Target, isopentenyl-diphosphate delta-isomerase from the Patescibacteria group: MTEKQVVLVDKDDRQIGVMGKLAAHQGKGTLHRAISVLLYRIRNGETEILLQKRGKEKPLWPLFWTNTICTHPRDGETYVDCALRRLIEEMGIFFKKEDLNFVFRLKYHTQYDEEFSEYELDSVFVGQWDEDVSVDHNEVDSYLWMEIGRLIQDLHQSPGKYTPWFLTIMEHPRTKTMFNKKTI

Starting binder, a minibinder of 68 residues: MEKEVKKLKGLDKEEFLDELRKLGLVDMSERQAERMYAFLKSYKEYDEEELESIVEAFIRNYRRRRRR

Folding the sequences together gives this model.
Amino acid sequence: MTEKQVVLVDKDDRQIGVMGKLAAHQGKGTLHRAISVLLYRIRNGETEILLQKRGKEKPLWPLFWTNTICTHPRDGETYVDCALRRLIEEMGIFFKKEDLNFVFRLKYHTQYDEEFSEYELDSVFVGQWDEDVSVDHNEVDSYLWMEIGRLIQDLHQSPGKYTPWFLTIMEHPRTKTMFNKKTI
Amino acid sequence: MEKEVKKLKGLDKEEFLDELRKLGLVDMSERQAERMYAFLKSYKEYDEEELESIVEAFIRNYRRRRRR
Repeated sequence: MTEKQVVLVDKDDRQIGVMGKLAAHQGKGTLHRAISVLLYRIRNGETEILLQKRGKEKPLWPLFWTNTICTHPRDGETYVDCALRRLIEEMGIFFKKEDLNFVFRLKYHTQYDEEFSEYELDSVFVGQWDEDVSVDHNEVDSYLWMEIGRLIQDLHQSPGKYTPWFLTIMEHPRTKTMFNKKTI
Repeated sequence: MEKEVKKLKGLDKEEFLDELRKLGLVDMSERQAERMYAFLKSYKEYDEEELESIVEAFIRNYRRRRRR
């Protein structure tokens, strides 16, 4: 079985190479391409965000709550195609590519422990989903729809439940603009 | 489990919906089934073995969701 690879990038998202996934996360990490997706729905006039709880077998941040999916495009895979594939694999969601909206890109670096870090150029997409979710329990522990006001409050009160990149994503001005009630 | 992905790709939309019902996915919404159909018809980035694995895993996880 071939080791999974990630795409190495410069700060402008230009591909400069590929690296094994494990190697890219070792030590302080090597900057690589990533994608994050936030799916939302409207229920009773309120916006709810689809969260996943990372599976216990994940080597980094197991059992932490995070955005709908976060993953690494393969060499030659577009952001949108990666998102579509992983939404099916992790969440059982057959999403339409025209409904994903790029919102912003951010670079983040966060150390997990003495041996591993995340160092990613993360492109954030948003879309609406109001149908079933069927998680793959080999990768995802569970899921939750949470009203955005409650989510923001819980991120503030209990940040240790959430992955560091999810905190950064949800505090980002572009995320706040996207989920302004007058905009949704 | 199933070598059904190649069969599903060859069906028109009406045949596809009927085949999902035969595979035991009777409570899947028409909208979700249509999105699955669109994915199978438009997605050219994976070899057939990987696509088959993705669809088989989805079917397994969807059926497990109902058994609770």

The site on the target combines a helical stretch, including D81, R85, I88 and E89, with neighbouring loops. One loop carries G92, F94 and K96, and another runs from W129 to H137 and is rich in acidic residues. The binder meets this surface with its third and fourth helices and the loop between them. All structures here are predicted, and every effect on binding is judged from those models rather than measured.

The first candidate is R31K+Q32R, in the binder's third helix. Computed binding goes up. K31 does what the arginine did, forming a salt bridge with target D130 and resting against E131. R32 keeps the glutamine's hydrogen bond to the backbone of target G92 and its contact with W129, but also reaches D132 and V133 and hydrogen bonds to S134. A long, positive side chain plausibly suits this acidic loop, although the two changes are not tested apart. Elsewhere, binder Y43 and Y46 lose hydrogen bonds to target D81 and R85, and binder I54 leaves E89. Both changes are carried forward.

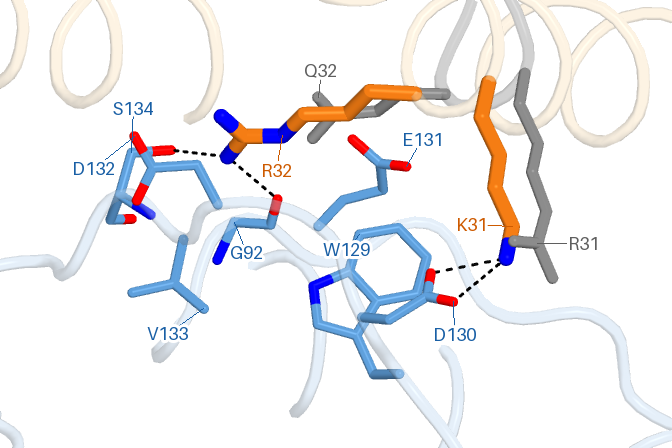
Q32R and R31K near target G92 and W129 to S134, with old side chains in gray, new ones in orange and target residues in blue. These views use one predicted model apiece and draw its polar contacts as dashes; the description keeps to bonds found in a majority of the models.

R68Q, at the binder's C-terminus, leaves computed binding about the same. The arginine only grazes target H137, whereas the glutamine hydrogen bonds to it. A bond from a chain end exposed to water may be worth little, and R68 stays.

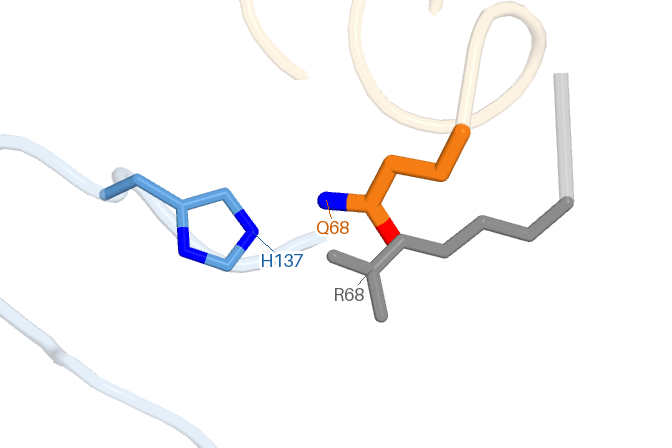
R68Q beside target H137, with the old binder laid onto the new pose.

With E45I, in the loop between the third and fourth helices, computed binding goes down sharply. Binder E45 lies against target D81, so removing a negative charge might seem helpful. Yet the isoleucine variant cannot be placed reliably on the target, leaving no contacts to interpret. A branched, hydrophobic residue may fit this loop or its polar surroundings poorly. The change is dropped.

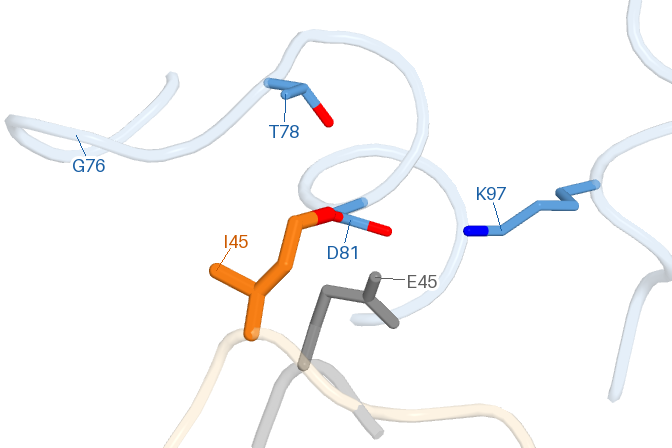
E45I with target G76, T78, D81 and K97.

The next candidate, R65L in the fourth helix, makes no real difference to computed binding. Leucine leans on target S134 just as arginine does. Binder N61 trades its contact with target D136 for a hydrogen bond to the V135 backbone, and binder Y46 gains contact with target E77. The positive charge at position 65 appears dispensable, but leucine offers no advantage and is not kept.

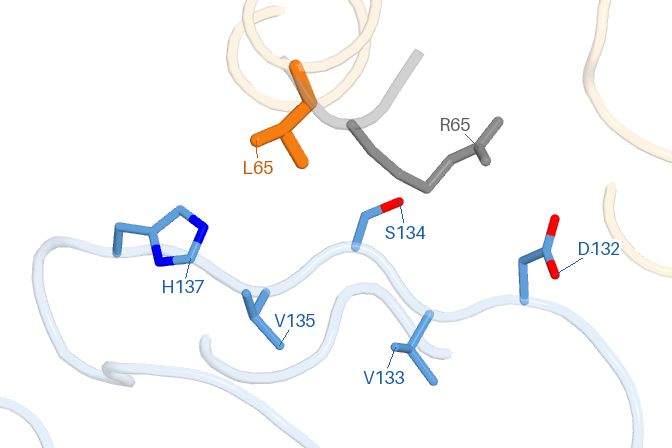
R65L alongside target D132 to V135 and H137.

Y46M+F58Q sends computed binding far down. In the best design so far, loop residue Y46 hydrogen bonds to the backbone of target D81 and lies against R85, while F58 in the fourth helix covers target G92 and F94. The variant yields no trustworthy model of the complex. Methionine lacks the tyrosine's hydroxyl, and glutamine puts a polar group where a ring met a nonpolar surface. Either could be responsible, and both are discarded.

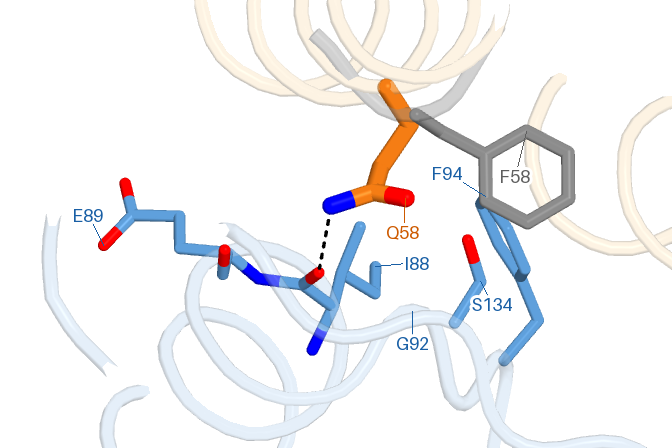
F58Q with target I88, E89, G92, F94 and S134.

Computed binding goes up with R65S. The serine retains the contact with target S134 and adds a hydrogen bond to it. Since leucine brought no gain here, the likely benefit is a short polar group that can pair with the nearby loop. S65 joins the best design so far.

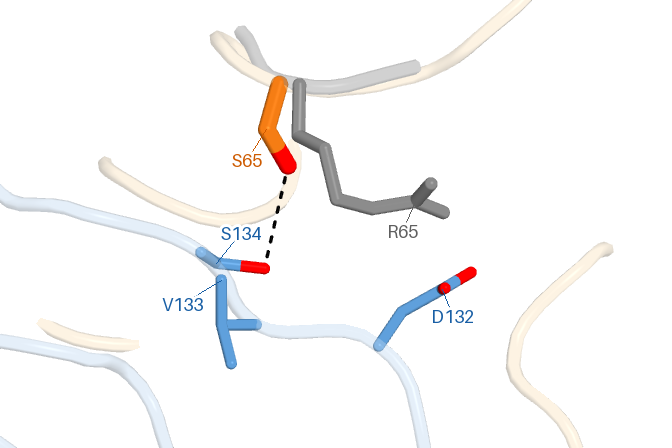
R65S next to target D132, V133 and S134.

For R32Q+E50A+I54M, computed binding goes down. Back as glutamine, position 32 still holds target G92 and W129 but no longer reaches E131 to S134. In the fourth helix, alanine gives up the salt bridge between binder E50 and target R74. M54 keeps the isoleucine's contacts with target R85 and I88 and adds E89. The lost polar interactions are a reasonable explanation, though the cost cannot be divided among the changes. None is kept.

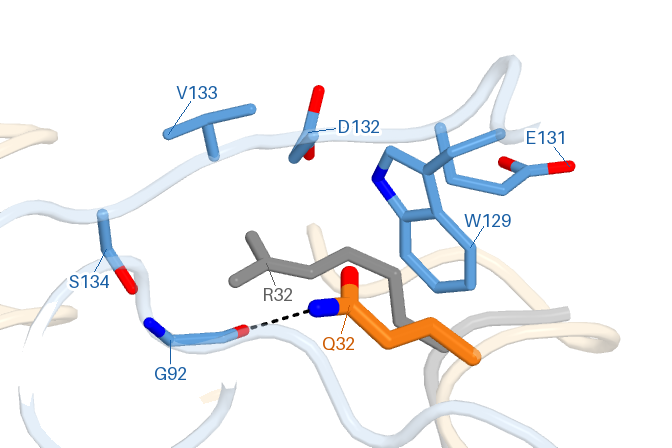
R32Q with target G92, W129 and E131 to S134.

N61M also makes computed binding go down. In the fourth helix, the asparagine nestles against target S134, V135 and D136. Methionine keeps D136 but swaps the others for E89, which leaves a hydrophobic side chain between acidic ones. A compact amide probably suits this polar surface better, so N61 remains.

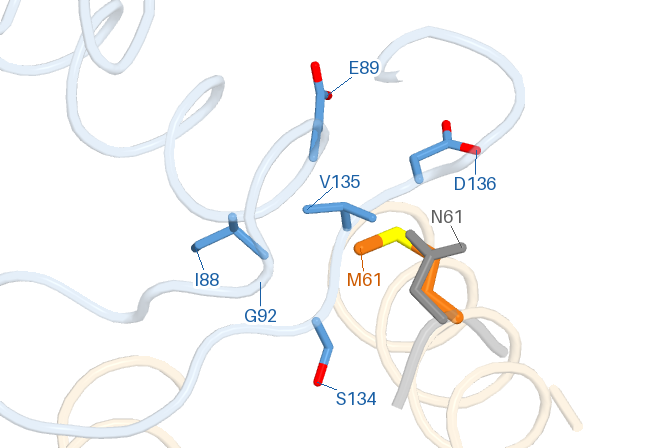
N61M among target I88, E89, G92 and S134 to D136.

The pair F39V+E45W is tried next, and computed binding goes down. From the third helix, F39 spans target I88 and F94. The smaller valine loses I88 and touches F94, F95 and K96 instead, while W45 leaves target D81 without finding another partner. Binder L40 and Y43 gain contacts with target F94 and L84, but binder R32 loses W129 and binder E50 approaches the like-charged E89. Poorer coverage of the hydrophobic patch may be the cause, as may another bulky nonpolar residue at position 45. The pair is set aside.

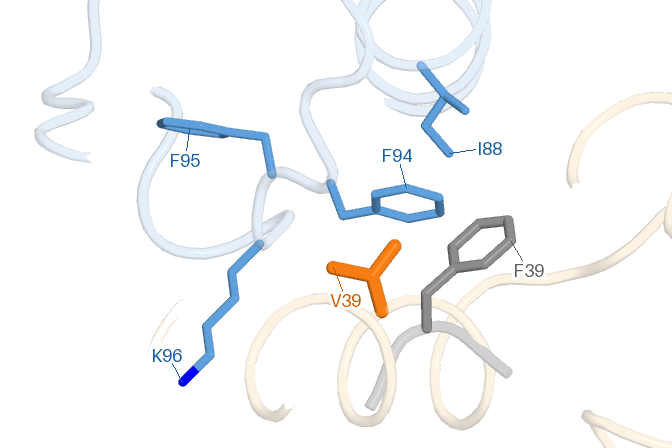
F39V facing target I88, F94, F95 and K96.

With S65N, computed binding holds level. Asparagine still touches target S134, and its hydrogen bond goes to the V135 backbone instead. This supports the idea that position 65 suits a small polar side chain, with some freedom in its partner. Serine stays.

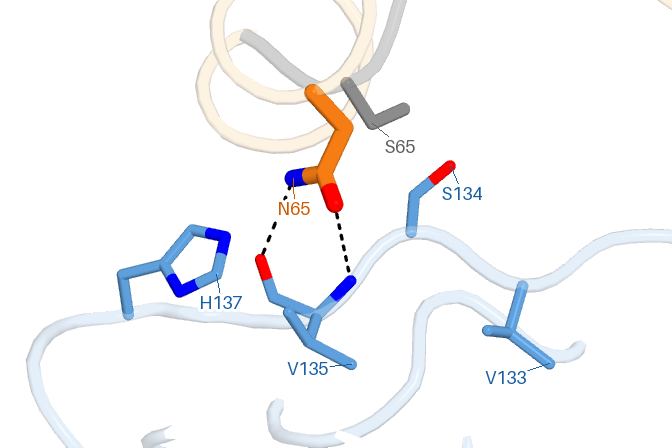
S65N near target V133, S134, V135 and H137.

K31R+Y43F+Y62R brings computed binding down steeply. Beforehand, K31 engages target D130 and E131, loop residue Y43 has no consistent partner, and Y62 in the fourth helix only brushes target S134. The variant has no dependable pose, so contacts cannot explain the drop. Arginine at position 31 was accommodated in the starting design, which casts some suspicion on the two tyrosine replacements without establishing a cause. All three are rejected.

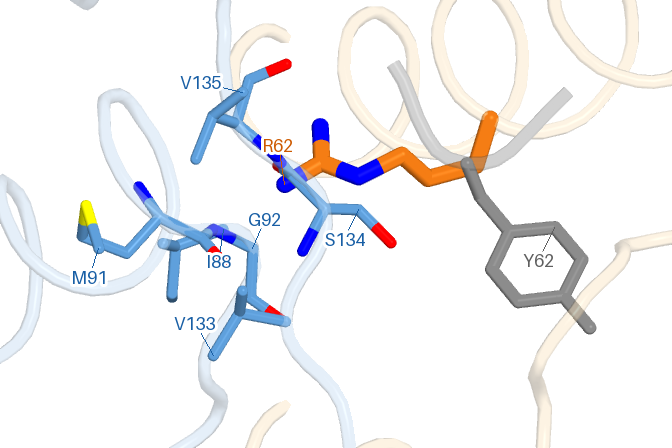
Y62R with target I88, M91, G92 and V133 to V135, the variant laid onto the earlier design's pose.

Y43N on its own leaves computed binding essentially unchanged. Neither residue holds a steady contact with the target in this comparison, and binder I54 loses touch with target R85 at no evident cost. The ring at position 43 seems not to be essential, but with nothing gained, Y43 is retained.

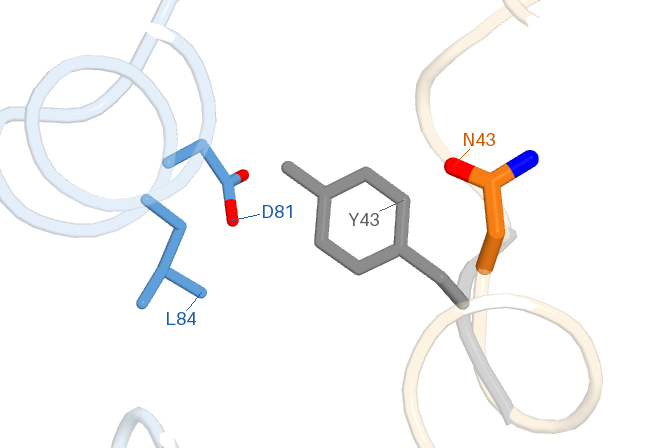
Y43N near target D81 and L84.

After V26A, in the loop before the third helix, computed binding goes up. Neither valine nor alanine makes a lasting contact with the target, so the interface does not account for this result. An effect on the binder's own shape is possible but unproven. A26 is carried forward.

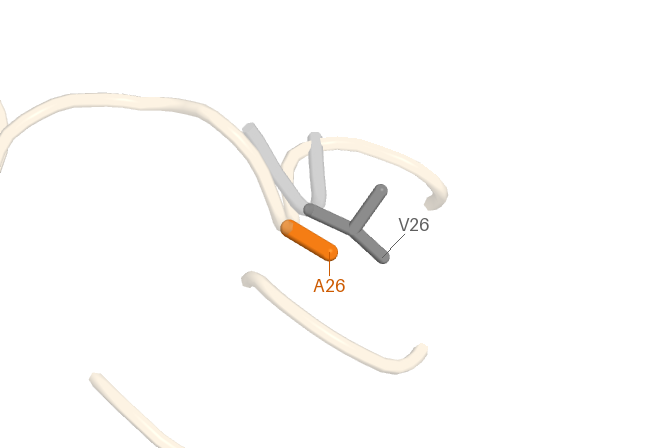
V26A, with no target residue close enough to be drawn.

R35L+A38D+V55I makes computed binding go up as well. In the third helix, L35 keeps the arginine's packing against target F94, K96 and W129, while giving up a salt bridge with D99 and a hydrogen bond to the F94 backbone. D38, like the alanine before it, has no steady partner on the target. In the fourth helix, I55 reaches target F94, which the shorter valine did not. More hydrophobic cover around F94 may outweigh the lost polar bonds, though no single change can be credited. All three enter the best design so far.

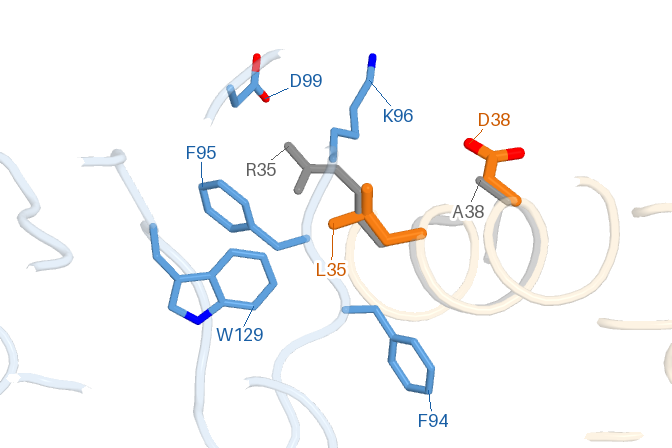
R35L and A38D with target F94, F95, K96, D99 and W129.

R68Q is tried again on this updated binder, and computed binding hardly moves. This time neither side chain engages the target, which suggests that the earlier bond to H137 was incidental. R68 stays.

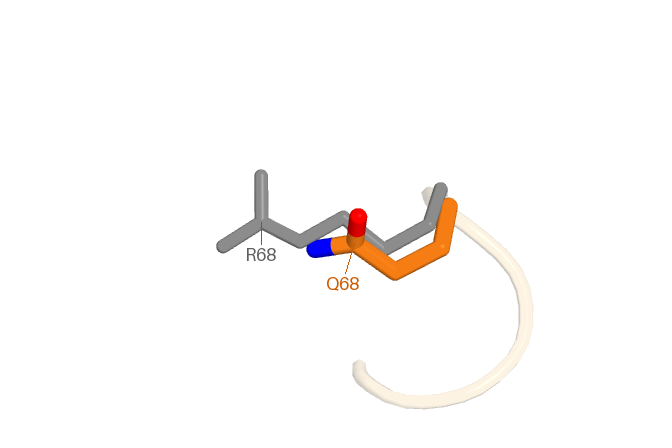
R68Q, with no target residue near enough to appear.

Y62F gives about the same computed binding. Both rings merely skim target S134, so the tyrosine's hydroxyl appears to add little. Whether the ring itself matters remains open, and Y62 is kept.

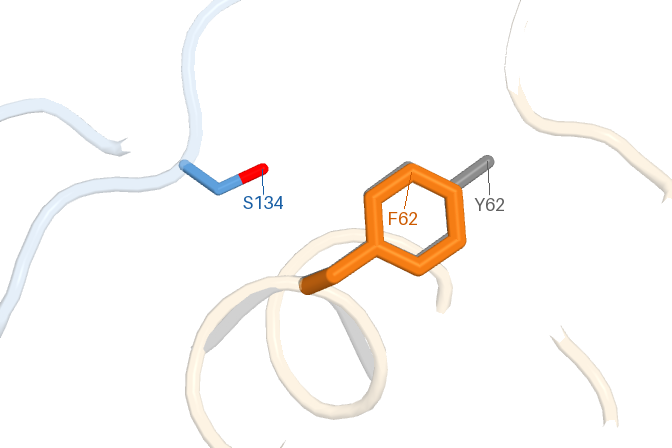
Y62F beside target S134.

With E45G, computed binding is again level. Glycine removes both the contact with target D81 and the like-charge pairing, and binder Y43 loses a hydrogen bond to the D81 backbone that is present in the best design so far. These effects may cancel. Taken with the isoleucine and tryptophan candidates, this suggests that position 45 can do without glutamate but may not welcome hydrophobic bulk. E45 is left in place.

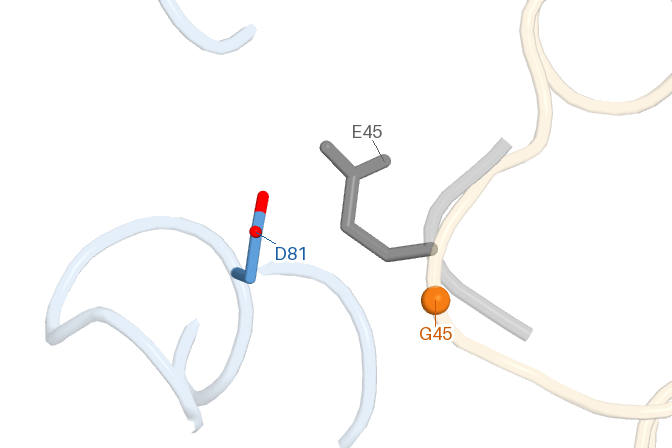
E45G beside target D81.

The best design overall carries V26A+R31K+Q32R+R35L+A38D+V55I+R65S. Its computed binding is far above that of the start, and its interface is predicted with confidence.

Final binder: MEKEVKKLKGLDKEEFLDELRKLGLADMSEKRAELMYDFLKSYKEYDEEELESIIEAFIRNYRRSRRR

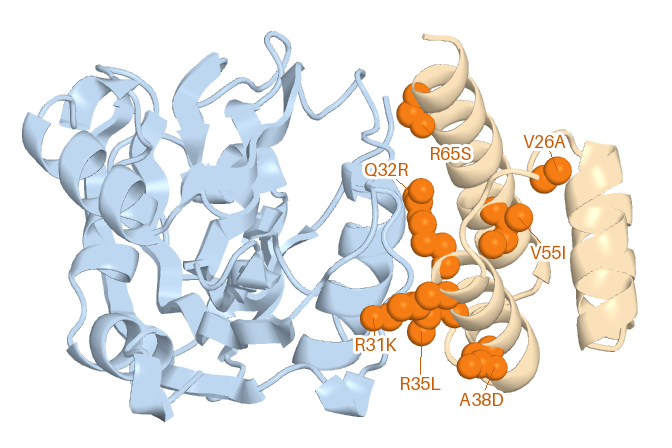
The whole final complex, with the target in pale blue, the binder in pale orange and the side chains that differ from the start as orange spheres.

For this target, the predictions favor a hydrophobic centre with polar edges. Binder L35, M36, F39, I54, I55 and F58 cover the patch around target I88 and F94. Aromatic rings at positions 39 and 58 look worth keeping, although each was replaced only alongside another change. Along the target's acidic loop, the models favor a long, positive arginine at position 32, with S29 and K31 beside target E131, an asparagine at 61, and a small polar residue such as serine or asparagine at 65. On the opposite edge, binder Y46 hydrogen bonds to target E77 and D81, and binder E50 pairs with target R74. Alanine is favored over valine at position 26, for reasons the contacts do not reveal.

The predictions argue against large hydrophobic residues at position 45, methionine at 61, and combinations that strip aromatic rings or charged partners from the interface. They show little to gain from adjusting the C-terminal residue, removing the hydroxyl of Y62, or simply deleting the charge at position 45.